# Varying a minibinder against a DUF2384 domain-containing protein

The target is a DUF2384 domain-containing protein from Verrucomicrobiota.

Target sequence: MKKAKPKPDTHTYPDLHDHADMASRVEEGLPVGDLMEFGKQAGFTSDELANLIHIPLRTYARRVAAKARLKVPEGERAVRLMRLYETAKQLFVTHENTRSWLGLELPALGWRTPLDLARTEQGARAVETLIGQIEHGIVT

Starting binder: SDEYFYLLLIRSAAYAAKPESSEQAKQLLSIIDAYAAKMPGSPKVQKLAKKFVKEFKKVLAELEAAEAQ

The two are predicted to dock like this:
């Protein structure tokens, strides 16, 4: 019997897995404030967020101060991070446990952390696969 | 629950683990023991931890023997 999935509390999007909707939002320019609020709720520092969307911290800070919108590649990486976090949170339930797990060096990931892998599309996919494998192994 | 979380952590650490040195094997054993220590009263957590500890102690002994040559 699967555990009931908690509702996300880190973003206001209708569905991070609705790729057509999220593509439109990214093309329009995802407000940097949305990523900032996600990070506040999930416990990410500004340095971590900037690193995960592949921009220097100084650039991130300027975008926040200017209430700017993210460039398309930056928005793609932000949505990827938020979606991965939501997937992990469904399994680990609390922000604290989710953040803790994302920072663990894991043998299945070649002793890298899920968060380090989340910097790329392929890494994020590997982490999502591992989440499913862990959940399946516990349930069975 | 905390029991569920620690079961997931032990699974995360041990899944597909292939330590290639005695140092990695010792690190893995230490991690499993630390997680189990958080749930001393849980038969499920203790049983799972003991299973993996037994498995990886054999791996550690093999690695130590190979490294001694």
């Amino acid at each position: 019997m699967k555990k009931a999935k908690p509702k996300p509390d880190t973003h206001t999007y209708p569905d991070l897995h609705d790729h057509a909707d999220m593509a439109s939002r990214v093309e329009e320019g995802l407000p940097v404030g949305d990523l900032m609020e996600f990070g506040k709720q999930a416990g990410f520092t500004s340095d971590e967020l900037a690193n995960l969307i592949h921009i220097p911290l100084r650039t991130y800070a300027r975008r926040v101060a200017a209430k700017a919108r993210l460039k398309v590649p930056e928005g793609e990486r932000a949505v990827r991070l938020m979606r991965l976090y939501e997937t992990a949170k469904q399994l680990f339930v609390t922000h604290e446990n989710t953040r803790s797990w994302l920072g663990l060096e894991l043998p299945a990931l070649g002793w890298r952390t899920p968060l380090d892998l989340a910097r790329t599309e392929q890494g994020a996919r590997a982490v999502e696969t591992l989440i499913g494998q862990i959940e399946h192994g516990i349930v069975t | 629950s905390d029991e569920y979380f620690y079961l997931l952590l032990i699974r995360s650490a041990a899944y597909a683990a292939k330590p290639e040195s005695s140092e990695q094997a010792k690190q893995l054993l230490s991690i499993i023991d630390a997680y189990a220590a958080k749930m001393p009263g849980s038969p499920k957590v203790q049983k799972l931890a003991k299973k993996f500890v037994k498995e990886f102690k054999k791996v550690l002994a093999e690695l130590e023997a190979a490294e001694a040559q």

Every structure and outcome here is a computed prediction, plausible but not measured.

## Y4R

Assuming the binder acquires Y4R, the complex is predicted to be far more stable. Y4, in binder helix 1, rests against target I138. Arginine instead lies against target L91 and hydrogen-bonds to its backbone, while binder S12 gains contact with target L106. A long, flexible donor can readily reach a backbone carbonyl, though that bond need not be the cause of the gain. This variant becomes the incumbent, the design on which further mutations are made.

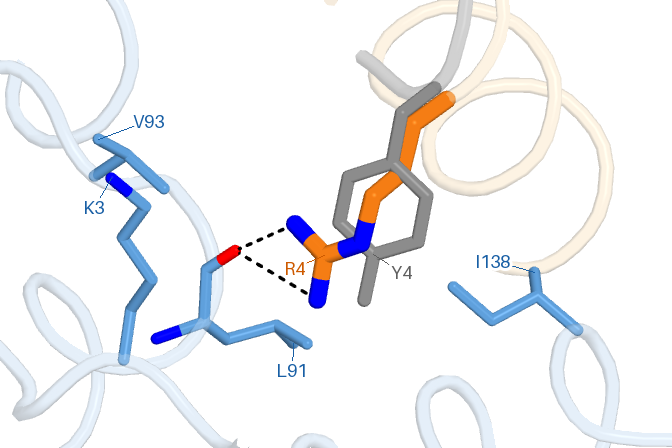
Y4R, with the old side chain gray, the new one orange, and target K3, L91, V93 and I138 blue. Dashes in these pictures mark polar contacts in a single prediction; the description keeps to bonds found in a majority of the models.

## L7A

Put simply, L7A is expected to leave the binder sticking about as tightly as before. L7, in helix 1, only grazes target I138, and alanine makes no lasting contact. The leucine seems dispensable, and the incumbent stands.

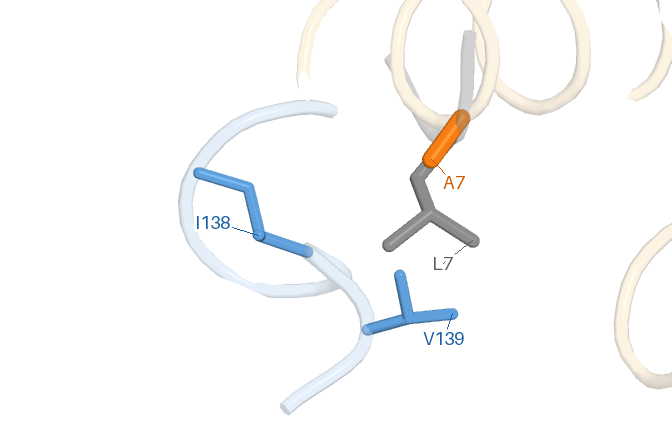
L7A beside target I138 and V139.

## R4I

In the R4I variant, predicted binding is far weaker than in the incumbent. Arginine's hydrogen bond and packing with target L91 disappear, and isoleucine finds no steady partner. A shorter, branched hydrocarbon apparently cannot engage this patch, so R4 stays.

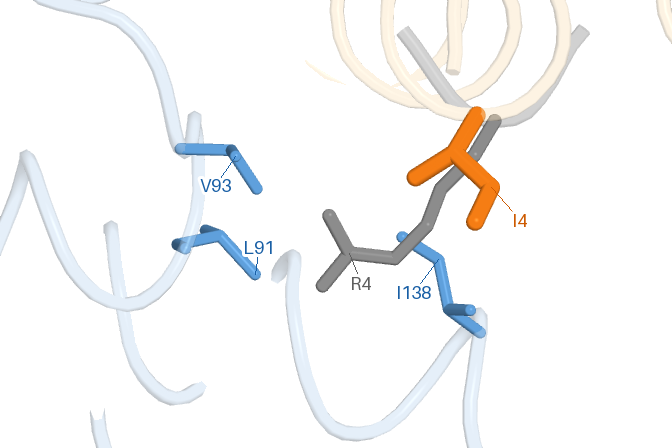
R4I beside target L91, V93 and I138.

## L28I

L28I, applied to the incumbent, yields a tighter predicted binder. In helix 2, leucine only brushes target P107 and W111, whereas isoleucine packs against both rings. Branching nearer the backbone probably places the same nonpolar volume more snugly. The gain comes despite a lost hydrogen bond between binder Y15 and target Q133, and L28I is carried forward.

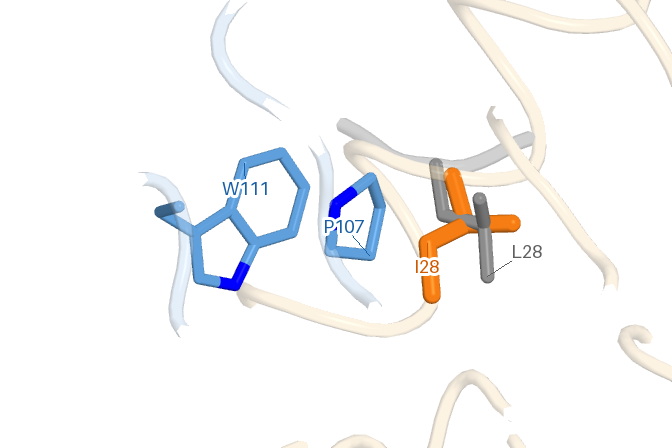
L28I beside target P107 and W111.

## I31E

Basically, I31E pushes predicted binding sharply downward. I31, about a turn along helix 2 from I28, lies against target W111. With glutamate, the binder cannot be placed reliably, so its new contacts are unknown. A likely cause is the cost of stripping water from a carboxylate at a hydrophobic contact. I31 stays.

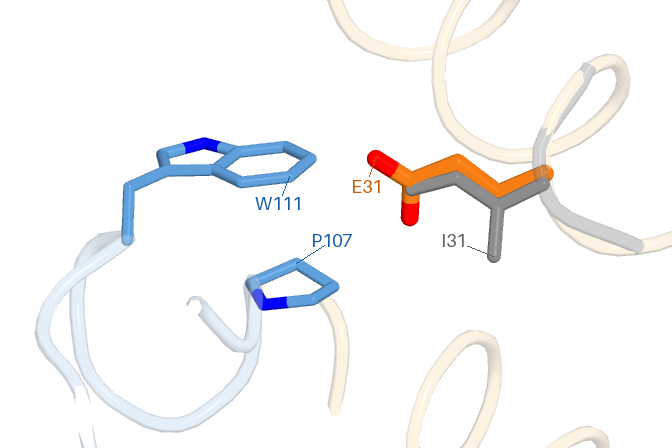
I31E beside target P107 and W111.

## S12M

S12M, compared with the incumbent, is predicted to reduce affinity greatly. The small helix 1 serine hydrogen-bonds to target W101. Methionine trades that bond for packing with target F92, W101 and I134, but the binder shifts: its L8 leaves target I134 and I138, and its R11 leaves target G137. The extra bulk seems to win local contacts at its neighbors' expense, and S12 is kept.

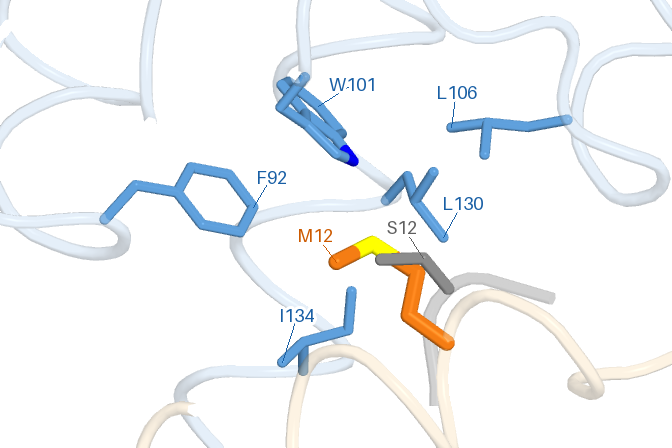
S12M among target F92, W101, L106, L130 and I134.

## F5V

If the binder acquires F5V, the modelled complex is far less stable. F5, in helix 1, sits against target F92 and N97, which valine scarcely reaches. Hydrophobicity alone appears insufficient without the length and broad face of the ring. F5 stays.

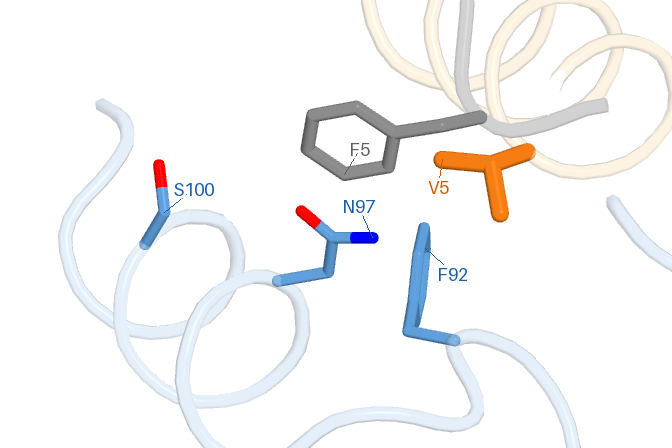
F5V beside target F92, N97 and S100.

## F5A

Put simply, F5A is predicted to make the binder stick far less tightly. The ring that meets target F92 and N97 shrinks to a methyl group, and no dependable binding arrangement emerges. Together with the valine result, this suggests that F5 is an anchor, and the incumbent keeps it.

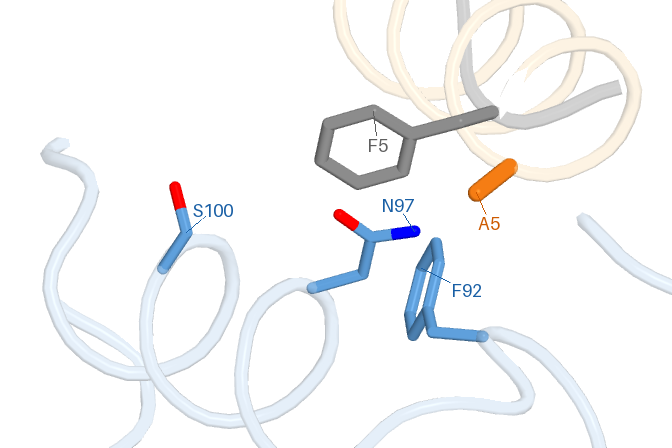
F5A beside target F92, N97 and S100.

## Y35N

In the Y35N variant, the computed association is weaker than in the incumbent. Y35, in helix 2, touches target L104 only lightly, and the smaller, polar asparagine holds no target contact. Even a glancing contact may help by covering nonpolar surface. Y35 stays.

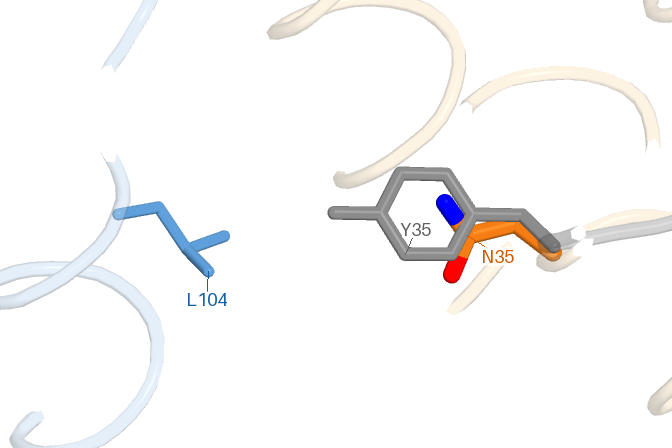
Y35N beside target L104.

## Y35V

Applying Y35V yields a looser predicted binder. Valine also loses the light touch on target L104, although it is nonpolar. Tyrosine's size may therefore matter, or it may support the binder's own fold; so faint a contact cannot settle the question. The incumbent is unchanged.

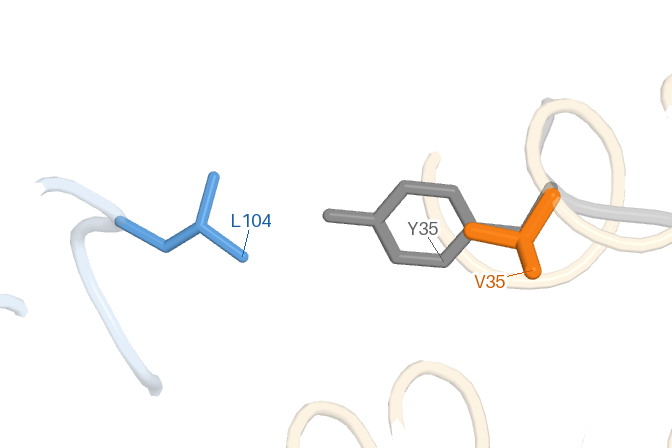
Y35V beside target L104.

## I28M

Basically, I28M moves expected binding downward. Methionine meets target P107 and W111 just as isoleucine does, so the contacts do not explain the loss. Its flexible chain may cost more to hold in place. I28 stays.

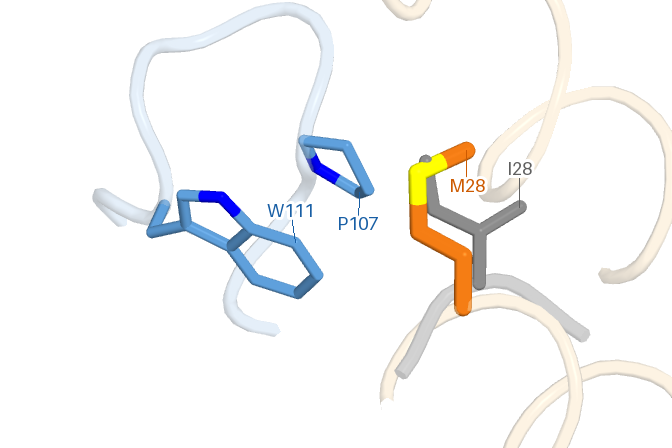
I28M beside target P107 and W111.

## R4Y

Relative to the incumbent, R4Y is predicted to reduce affinity greatly. In this comparison arginine only skims target L91 and I138, while the restored tyrosine rests on I138 and hydrogen-bonds to the L91 backbone. These contacts do not explain the outcome, and they show that a bond to L91 is not sufficient. Arginine's positive charge, which both tyrosine and isoleucine lack, is one possible reason. R4 stays.

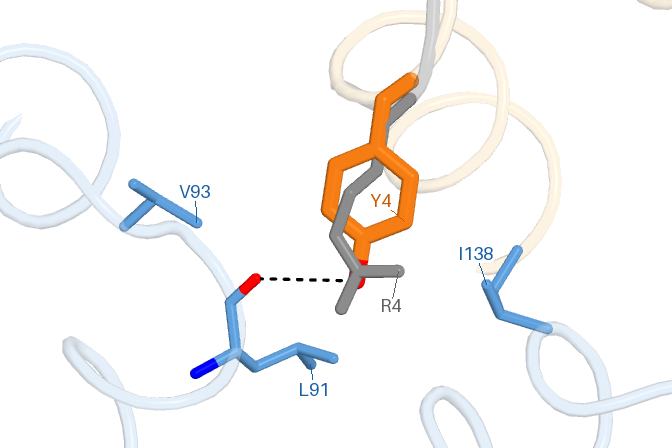
R4Y beside target L91, V93 and I138.

## V59I

Assuming the binder takes on V59I, the complex is expected to be about as stable as before. Neither side chain at this helix 3 position keeps contact with the target. Binder R11 gains a hydrogen bond to the backbone of target I134, without evident benefit, and the mutation is not kept.

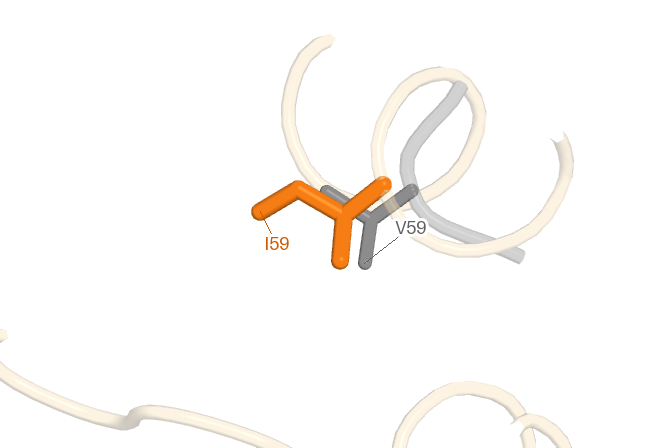
V59I, with no target residue near enough to draw.

## A61P

Put simply, A61P leaves the binder's predicted grip about the same. This helix 3 position makes no lasting target contact with either residue, and binder R11 again gains the bond to target I134. Proline usually disrupts helices, so a neutral binding prediction is no assurance about folding. The incumbent stands.

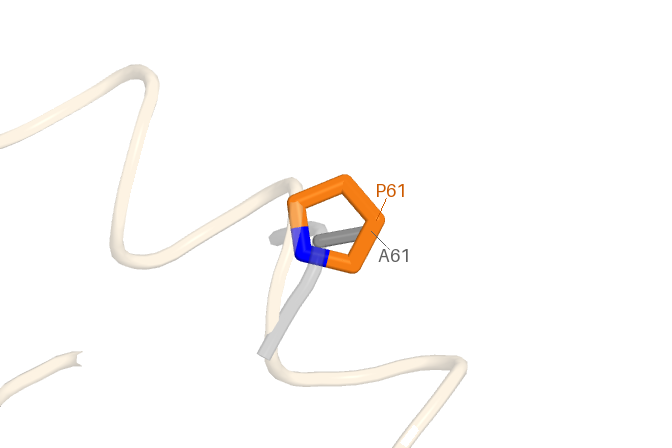
A61P, with no target residue near enough to draw.

## S12L

In the S12L variant, modelled binding is far weaker than in the incumbent. Leucine cannot make serine's hydrogen bond to target W101, and the binder's placement becomes uncertain. Both leucine and methionine add bulk while removing the hydroxyl, so crowding and the lost bond cannot be separated as causes. S12 stays.

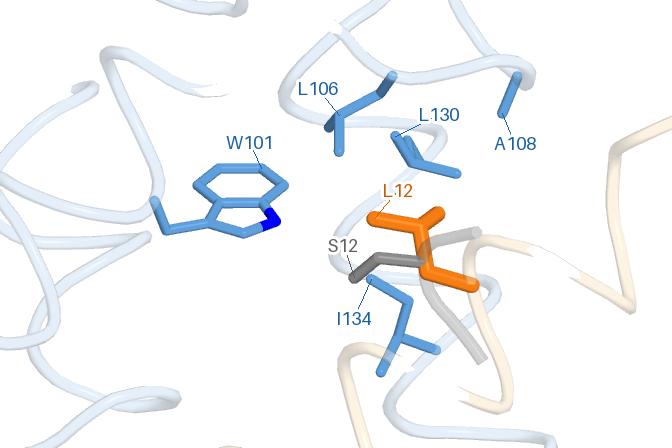
S12L among target W101, L106, A108, L130 and I134.

## Y15V

Y15V, applied to the incumbent, yields a tighter predicted binder. In the loop after helix 1, valine preserves tyrosine's contact with target Q133. Nearby, binder R11 gains hydrogen bonds to the backbone of target Q133 and I134. The smaller side chain may let this region settle more comfortably, with the new bonds possibly just a sign of that fit. Y15V joins the incumbent.

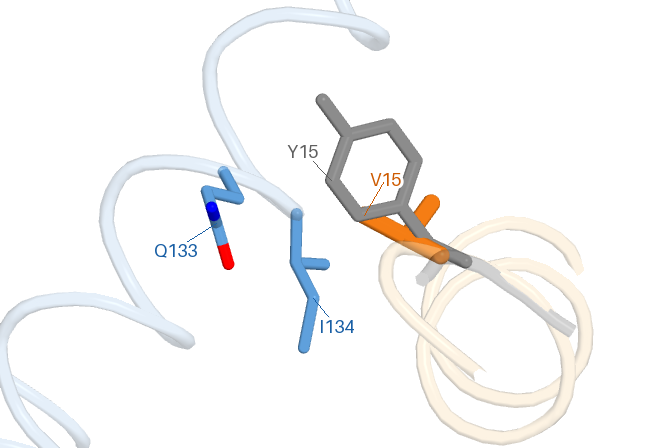
Y15V beside target Q133 and I134.

## I28F

Basically, I28F drives predicted binding steeply downward. Phenylalanine keeps contact with target P107 but loses W111. Binder I31 also leaves W111, and binder R11 loses its bond to target Q133. New contacts from binder S12 to target L106 and binder A13 to target P107 do not compensate. The large ring probably disturbs the seating of helix 2, and I28 stays.

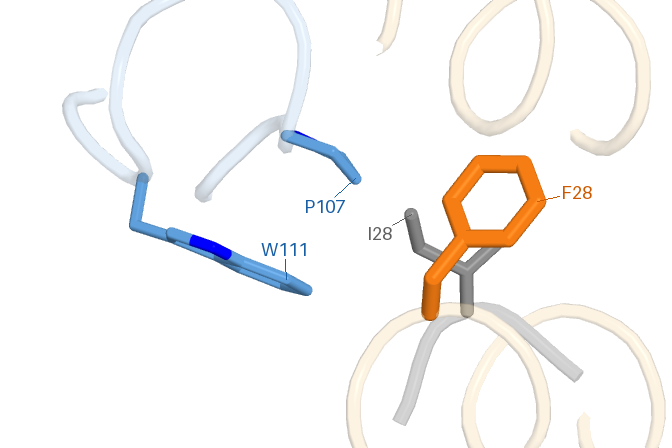
I28F beside target P107 and W111.

## R11A

R11A, compared with the incumbent, is predicted to roughly preserve affinity. From helix 1, arginine hydrogen-bonds to the backbone of target Q133 and I134 and lies along I134, G137 and I138. Alanine retains only the packing with I134, while binder L7 gains contact with target I138. The hydrogen bonds may barely repay the cost of ordering and desolvating arginine, or L7 may compensate. The incumbent keeps R11.

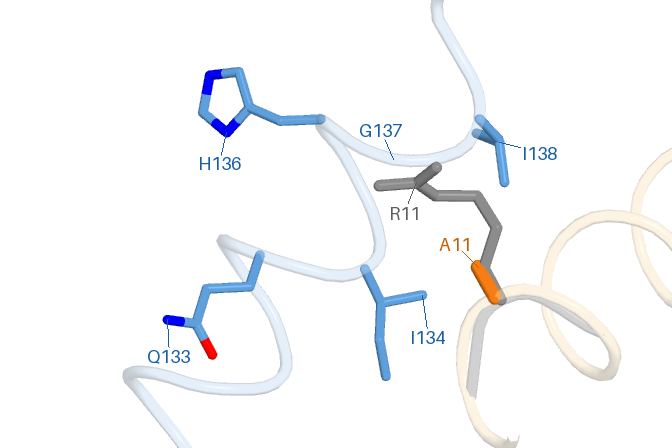
R11A beside target Q133, I134, H136, G137 and I138.

## Q27I

Assuming the binder acquires Q27I, the modelled complex is about as stable as before. Both side chains lean on target W111 from helix 2, but in the variant binder I31 loses its contact with that ring. Any benefit of the more hydrophobic residue may be offset by that loss. Q27 stays.

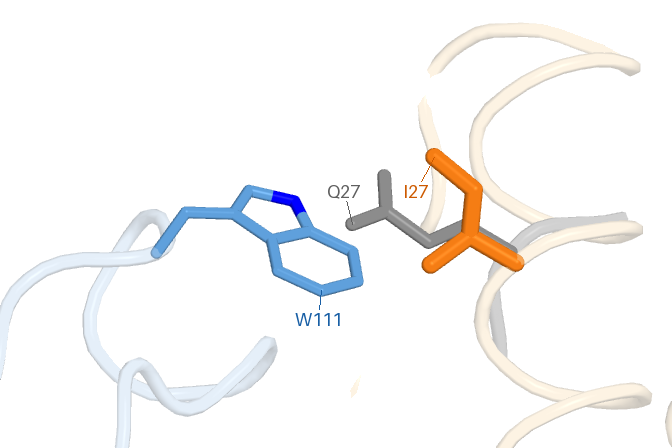
Q27I beside target W111.

## The resulting design

The best design of the series carries Y4R, L28I and Y15V. It is predicted to bind far better than the start, and its interface is modelled with confidence.

Final binder: SDERFYLLLIRSAAVAAKPESSEQAKQILSIIDAYAAKMPGSPKVQKLAKKFVKEFKKVLAELEAAEAQ

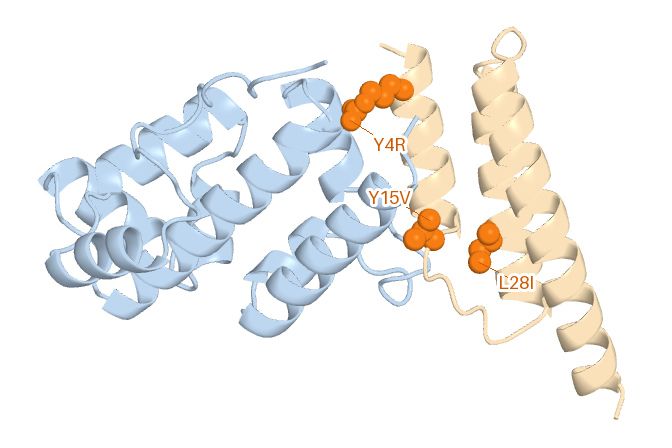
The whole final complex, with the target pale blue, the binder pale orange, and the side chains changed by Y4R, Y15V and L28I as orange spheres.

## What this target wants from a binder

On binder helix 1, the predictions favor arginine at position 4 near target L91, a large aromatic side chain at 5 against target F92 and N97, and a small hydrogen-bonding serine at 12 facing target W101. Binder L8 contacts target L91, F92, I134 and I138, although no variant tests it. In the following loop, compact valine is preferred to tyrosine at 15, beside target Q133.

On helix 2, they favor isoleucine at 28 against target P107 and W111, a nonpolar residue at 31 against W111, and tyrosine over smaller residues at 35 near target L104. Binder positions 7, 11, 27, 59 and 61 tolerate the mutations tried, even though R11 looks well connected.

The predictions argue against tyrosine or isoleucine at binder position 4, a shortened side chain at 5 or 35, hydrophobic bulk at 12, a longer or aromatic side chain at 28, and a negative charge at 31.